Antibody Fv variants against a bacterial tautomerase family protein

Target, a tautomerase family protein: MPLVRIDLCRGKTAVHRAAIRDGVYRALCATFDVPEDDRFAIVTEHNPEDFSFDRSYLGVERSDDLVVVQLTVSRTRGVAQKKALYAAIAHNLSDEPGLRPDDVLVILAENGREDWSFGRGVASYIP

Starting Fv, with heavy chain (HC) and light chain (LC) each numbered sequentially: VH: QITLKESGPTLVKPTQTLTLTCTVSGFSVSLRAVHWIRQPPGKALEWLGVIYGIGLVFYNAAFMSRLTITKDNSKNQVVLTMNNMDPVDTATYYCARAEQGEESKMYWGQGTLVTVSS VL: DIQMTQSPSSLSASVGDRVTITCKASQDIYETLAWYQQKPGKAPKLLIYDGAFRHTGVPDRFSGSGYGTDFTFTISSLQPEDIATYFCQQLYESPWTFGQGTKLEIK

Modelled complex:
């Protein structure tokens, strides 16, 4: 079960934000084998003065349409699946809502089975 | 119900090209990855490659010079093509799908034996 | 590629015996290891996922343990229907790789 955090500047519609969320989830299903009913996502809009980023780091030209996608997942997938995930997110978001790939920044954080509690103070993934 | 089924020739001559088709139901190949795996008689399984829903393909480096995996979204099919077959390529060929949720799952086709001989 | 070294390659035991099979990965695969049962002419049947968890419907006599590189599969009390080849698979990194298998026979 991945946790999805999406950060972008204010000024986009609810449809735009929903398209980003849905596109990220479809990519997770397609490349990380996530079940379609595993949906945990937080979308946060920021004032421009609070959303600072390098516009050319590693030669990628970023605009004010930048979306930062942070994913927390269990450490169960290797480099091939990660490469597929990044490609799928960029593809899906370029299709809808129409983001340039240069405006899609993905950070993946991995944890262990012991690092999840879905409520009731229980380590949910520990037998 | 998720199912995968391999189809194609069961006998191939050395140097010929093998083409196998994996037909799936219960999910879309446009949305889910499909893997190809083979098992030579009496030997360990060997992963051949994977095609993702967006069309991205990864191959096992040992086979990539003669291996192609493609798909037809409208037919819900994944196709394995392996050039220049040799008797050592005699194996049961499987297509498979993985799922990683609360319980990890693996869906295998029934497999098809391909014999490479004169 | 991640090499999976499985031992023993074959094993003969009596009904009721405790049977243990090991797999060692050439690098850290965390918990991403599966154990399979395979009978002649059949596709592999998943028994244990993520190193330690029984797949739905798998009898309690089958168990797994391990993390990182060293993994163990156990049948606590061997039954006649357990005659099969057993093998491990790492699912951490492409290419997926498999143990050579352990052919289990009843004395």
């Amino acid at each position: 079960m991945p946790l999805v955090r999406i950060d972008l500047c204010r000024g986009k519609t609810a449809v735009h934000r929903a398209a980003i969320r849905d596109g990220v989830y479809r990519a997770l299903c397609a490349t990380f084998d996530v079940p379609e009913d595993d949906r945990f996502a937080i979308v946060t809009e920021h004032n421009p003065e609070d959303f600072s980023f390098d516009r050319s780091y590693l030669g990628v030209e970023r605009s004010d349409d930048l979306v930062v996608v942070q994913l927390t997942v269990s450490r169960t997938r290797g480099v091939a699946q990660k490469k597929a995930l990044y490609a799928a997110i960029a593809h899906n978001l370029s299709d809808e809502p129409g983001l340039r790939p240069d405006d899609v920044l993905v950070i993946l954080a991995e944890n262990g089975r012991e690092d999840w509690s879905f409520g009731r103070g229980v380590a949910s993934y520990i037998p | 119900q998720i199912t995968l089924k391999e189809s194609g020739p069961t006998l191939v001559k050395p140097t010929q090209t093998l083409t196998l088709t994996c037909t799936v139901s219960g999910f879309s190949v446009s949305l889910r990855a499909v893997h190809w795996i083979r098992q030579p008689p009496g030997k360990a399984l060997e992963w051949l490659g994977v095609i993702y829903g967006i069309g991205l393909v990864f191959y096992n480096a040992a086979f990539m010079s003669r291996l192609t995996i493609t798909k037809d979204n409208s037919k819900n099919q994944v196709v394995l093509t392996m050039n220049n077959m040799d008797p050592v390529d005699t194996a049961t060929y499987y297509c498979a799908r993985a799922e990683q949720g609360e319980e990890s799952k693996m869906y295998w086709g029934q497999g098809t034996l391909v014999t490479v001989s004169s | 590629d991640i090499q999976m070294t499985q031992s023993p390659s074959s094993l003969s035991a009596s009904v009721g015996d405790r049977v243990t099979i090991t797999c060692k990965a050439s690098q850290d695969i965390y918990e991403t290891l599966a154990w399979y049962q395979q009978k002649p002419g059949k596709a592999p049947k998943l028994l244990i996922y993520d190193g330690a968890f029984r797949h739905t419907g798998v009898p309690d006599r089958f168990s797994g343990s391990g993390y990182g590189t060293d993994f163990t599969f156990t049948i606590s009390s061997l039954q006649p229907e357990d005659i099969a080849t057993y093998f491990c698979q790492q699912l951490y990194e492409s290419p997926w790789t498999f143990g050579q298998g352990t052919k289990l026979e009843i004395k």

All structures and effects of edits are inferred from computed predictions, not measured.

1. Q: LC E93 rests against target G78 and V79 and hydrogen bonds to the backbone of V79 and A80. What does LC E93→F do? A: It ranks far worse than the start, which is kept. The complex cannot be modelled reliably. A likely reason is that phenylalanine cannot accept hydrogen bonds from the backbone NH groups exposed where a target helix begins.

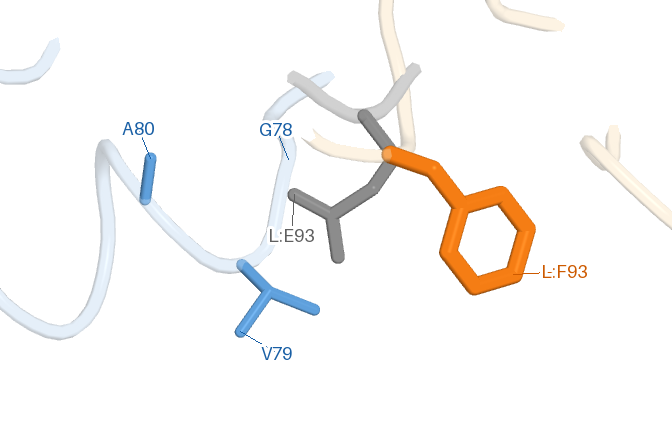
LC E93→F is shown with the old side chain gray, the new one orange, and target G78, V79 and A80 blue. Each close-up shows one of several predicted models, with close polar atoms joined by dashes; the text follows the consensus of the predictions, so the two can differ.

2. Q: HC L56, in CDR-H2, lies against target A84. How does HC L56→I fare? A: It ranks about level with the start and is not kept. Isoleucine only grazes target A84 and A87, while HC L31 gains contact with target R26. This helical surface seems to tolerate either aliphatic shape.

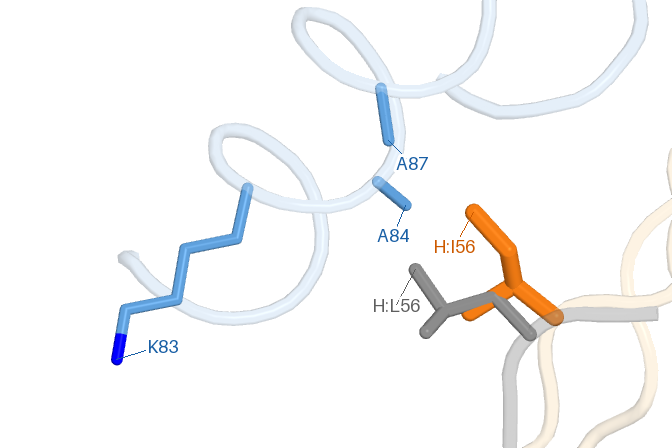
HC L56→I is shown beside target K83, A84 and A87.

3. Q: What follows from LC E93→S, replacing the CDR-L3 glutamate that bonds to the backbone of target V79 and A80? A: The variant scores far below the start and is dropped. No dependable arrangement of the complex emerges. Serine can hydrogen bond, but it probably lacks the reach or charge to stand in for glutamate.

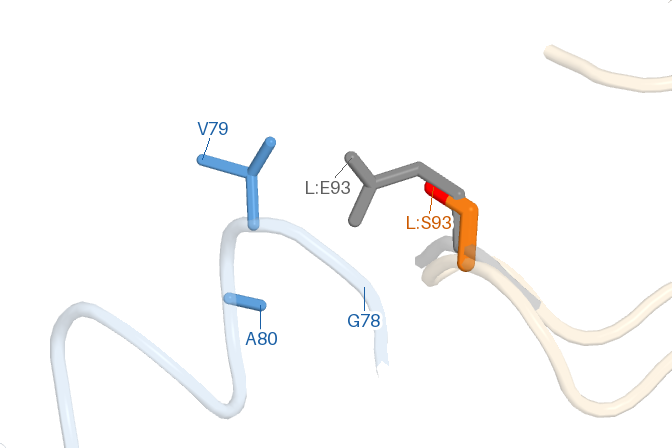
LC E93→S appears with target G78, V79 and A80.

4. Q: LC Y92, in CDR-L3, leans on target R77 and shares a backbone hydrogen bond with G78. How does LC Y92→N compare? A: It is far inferior to the start by the score, so tyrosine stays. The model cannot place the antibody with confidence. Asparagine could make the same backbone bond, which suggests that the large ring supplies important packing.

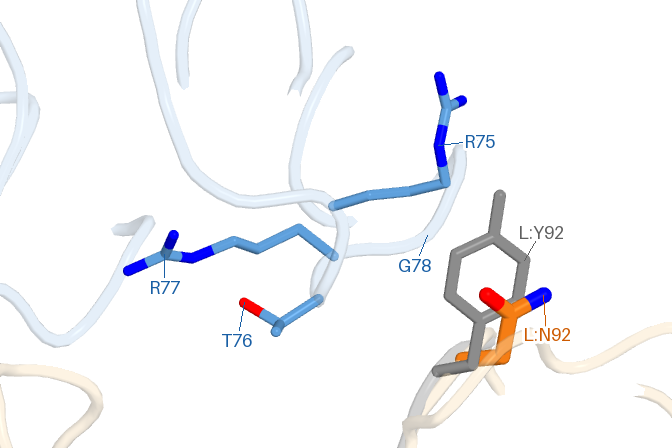
LC Y92→N is drawn with target R75, T76, R77 and G78.

5. Q: HC Q100, in CDR-H3, shares a backbone hydrogen bond with target D33, bonds to T76 and touches R77. What does HC Q100→R do? A: It outperforms the start in silico and becomes the best design so far. Arginine keeps the backbone bond, lies against target D33 and R77, and bonds to the T76 backbone. LC E31 and A52 gain contact with target T76 and P127 respectively, while LC D50 and F53 let go of target R113. A positive charge beside acidic D33 plausibly outweighs repulsion from R77.

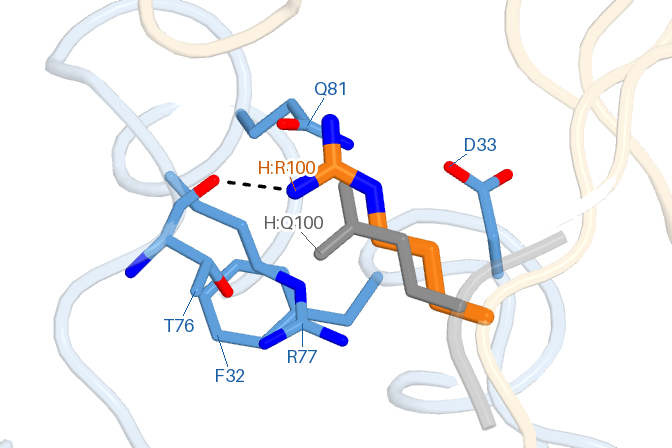
HC Q100→R is shown among target F32, D33, T76, R77 and Q81.

6. Q: HC R32, in CDR-H1, touches target C29 and bonds to the backbone of C29 and V34, while HC R100 spans target D33, T76 and R77. How does HC R32→Y + HC R100→Q fare? A: The pair ranks worse than the best design so far, and both arginines stay. Tyrosine touches target C29 and E36 and bonds to the V34 and E36 backbone. Glutamine bonds to target D33, T76 and R77 but loses the packing against D33. Undoing step 5 probably contributes, leaving the tyrosine's own effect unclear.

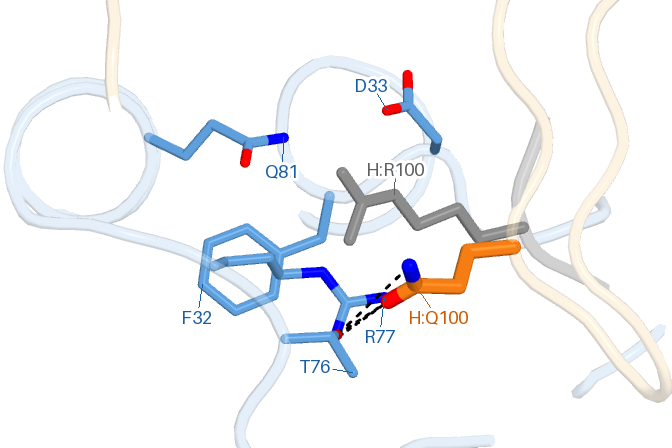
HC R100→Q is shown among target F32, D33, T76, R77 and Q81.

7. Q: LC L91, in CDR-L3, only skims target T76 and Q81. What comes of LC L91→F? A: The rank is essentially unchanged from the best design so far, and leucine is retained. Phenylalanine likewise just brushes target T76, while HC R100 gains a hydrogen bond to T76 and loses its packing against R77. Neither side chain at LC position 91 seems to add much directly.

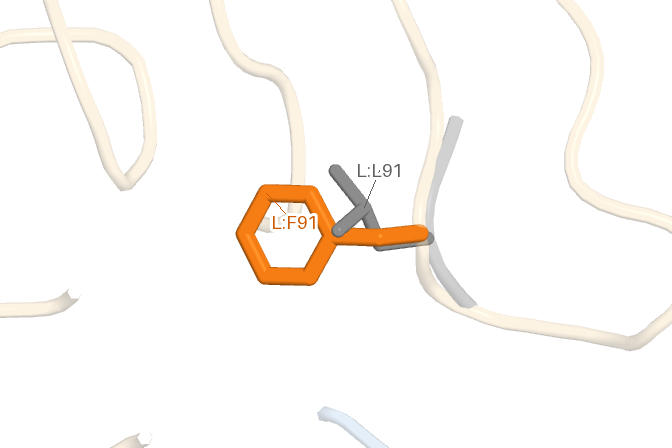
LC L91→F is shown with no target residue near enough to draw.

8. Q: HC R100 sits against target D33 and R77 and bonds to the T76 backbone. What is the effect of HC R100→E? A: It underperforms the best design so far in silico by a wide margin and is discarded. There is no trustworthy model of its contacts. Glutamate might have paired with target R77, but repulsion from D33 may matter more.

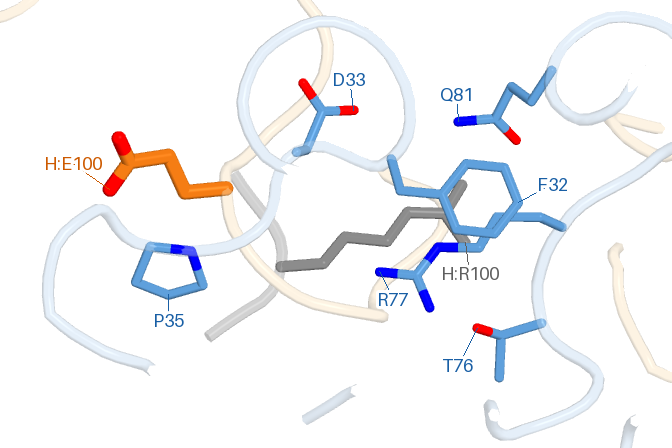
HC R100→E appears with target F32, D33, P35, T76, R77 and Q81.

9. Q: How does HC R100→Y fare at the same site between target D33, T76 and R77? A: It scores far below the best design so far, so arginine remains. The antibody's placement is again uncertain. Since neutral glutamine is tolerated, lost charge alone is an unlikely explanation, and a rigid ring may fit poorly between the two target loops.

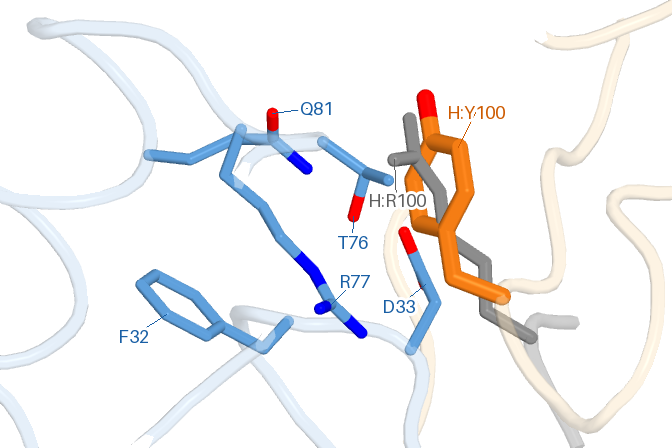
HC R100→Y appears with target F32, D33, T76, R77 and Q81.

10. Q: HC L31, in CDR-H1, makes only glancing contact with target C29, A30 and E36. What does HC L31→R do? A: It ranks better and is carried forward as the best design so far. Arginine forms a salt bridge with target E36, shares a backbone hydrogen bond with A30 and lies against R26 despite their like charges. A long, charged side chain probably suits this polar patch better than leucine.

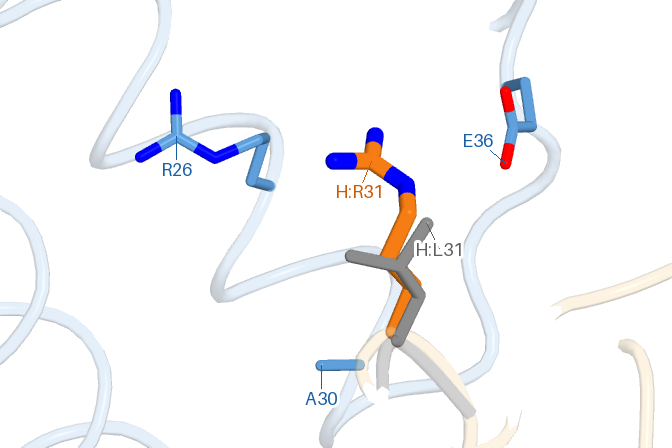
HC L31→R is drawn with target R26, A30 and E36.

11. Q: HC R31 engages target R26, A30 and E36, and LC F53, in CDR-L2, rests on target P127. How does HC R31→Y + LC F53→I compare? A: By the score it is far inferior to the best design so far, and neither edit is kept. Tyrosine only brushes target R26, C29 and A30, and isoleucine scarcely reaches R113. LC D50 regains a salt bridge with target R113, but HC A98 loses target D33 and LC A52 loses target P127. Losing the E36 salt bridge, the P127 packing or both could explain the drop.

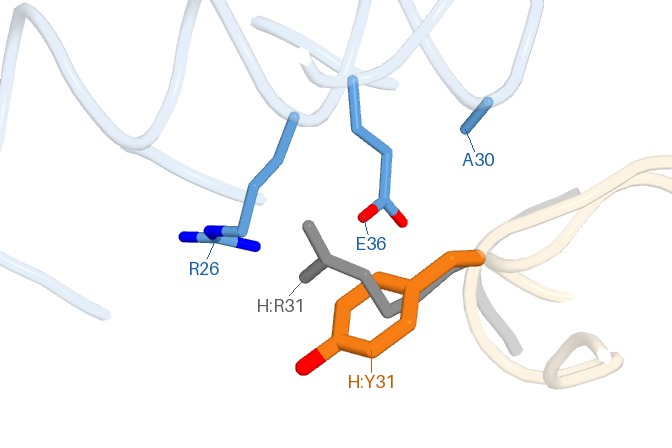
HC R31→Y is drawn with target R26, A30 and E36.

12. Q: LC E93 now touches target G78 and V79 and bonds to the V79 backbone. What follows from LC E93→V? A: The variant ranks far worse than the best design so far and is set aside. No reliable complex is predicted. With aromatic, small polar and branched replacements all faring poorly, glutamate's carboxylate and reach are the likely requirements.

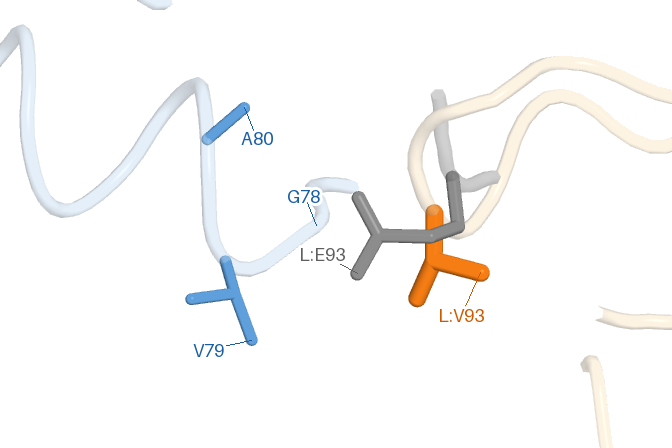
LC E93→V is shown beside target G78, V79 and A80.

13. Q: HC G53, in CDR-H2, has no consistent target contact, and LC A52, in CDR-L2, touches target P127. What comes of HC G53→A + LC A52→I? A: The pair scores above the best design so far and takes its place. Alanine grazes target A30, while isoleucine lies against both R113 and P127. LC D50 gains a hydrogen bond through its backbone to target R113, and HC E99 loses contact with target P35. Fuller packing by isoleucine or a stiffer loop with alanine may help, but their effects cannot be separated.

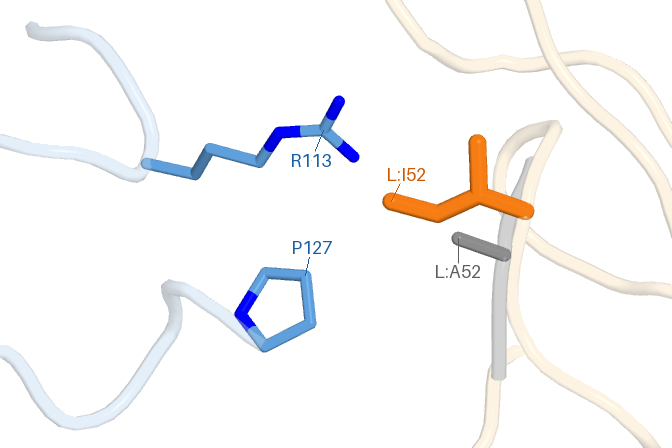
LC A52→I is shown beside target R113 and P127.

14. Q: HC A98, in CDR-H3, touches target D33, and LC T32, in CDR-L1, touches target T76. What comes of HC A98→H + LC T32→N? A: The pair scores far below the best design so far and is not adopted. Histidine hydrogen bonds to target D33, while asparagine bonds to the R75 backbone and still touches T76. HC E99 and R100 gain packing against target P35 and T76 respectively. However, HC R100 loses its packing and salt bridge with target D33, and LC Y92 loses packing against target G78. Either larger side chain may displace contacts worth more than the new bonds.

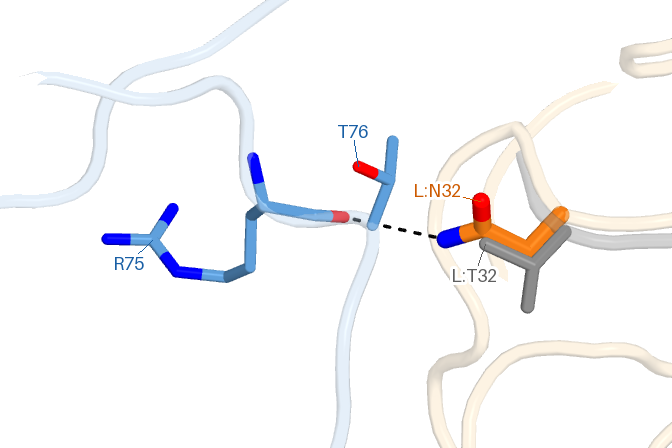
LC T32→N is shown beside target R75 and T76.

The best design overall comes from step 13, carries HC L31→R + HC G53→A + HC Q100→R + LC A52→I, and ranks far better than the start, with a confidently predicted interface: VH: QITLKESGPTLVKPTQTLTLTCTVSGFSVSRRAVHWIRQPPGKALEWLGVIYAIGLVFYNAAFMSRLTITKDNSKNQVVLTMNNMDPVDTATYYCARAERGEESKMYWGQGTLVTVSS VL: DIQMTQSPSSLSASVGDRVTITCKASQDIYETLAWYQQKPGKAPKLLIYDGIFRHTGVPDRFSGSGYGTDFTFTISSLQPEDIATYFCQQLYESPWTFGQGTKLEIK

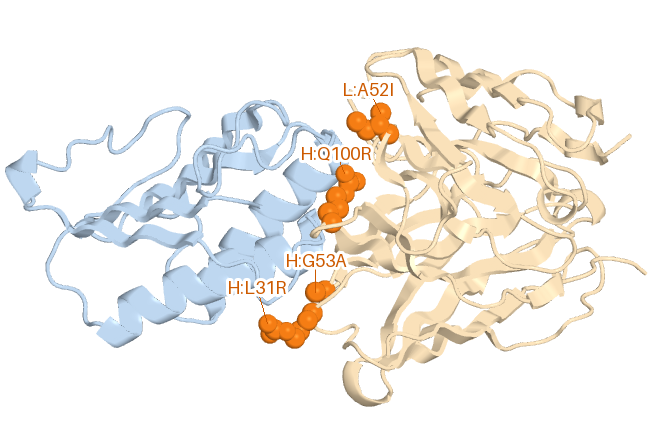
The whole final complex shows the target in pale blue, the binder in pale orange, and side chains that differ from the start as orange spheres.

Against this target, the predictions favor glutamate at LC 93 to meet the backbone of target V79 and A80, tyrosine at LC 92 along target T76 to G78, and arginine at HC 100 to pair with target D33. They also prefer arginine to leucine at HC 31, although its salt bridge with target E36 is absent from the final model, leaving the reason uncertain. Isoleucine at LC 52 and alanine at HC 53 are favored as a pair.

In the modelled interface, HC R32 bonds to the backbone of target C29 and V34, and the hydrophobic HC Y52, I54, L56 and F58 cover the alanine-rich target helix from A80 to H91. Of these, only HC L56 is varied alone, and it tolerates isoleucine.

The predictions disfavor removing the carboxylate at LC 93, exchanging the ring at LC 92 for a small amide, and placing glutamate or tyrosine at HC 100. They also disfavor enlarging HC 98 and LC 32 together, where new hydrogen bonds come at the expense of established contacts.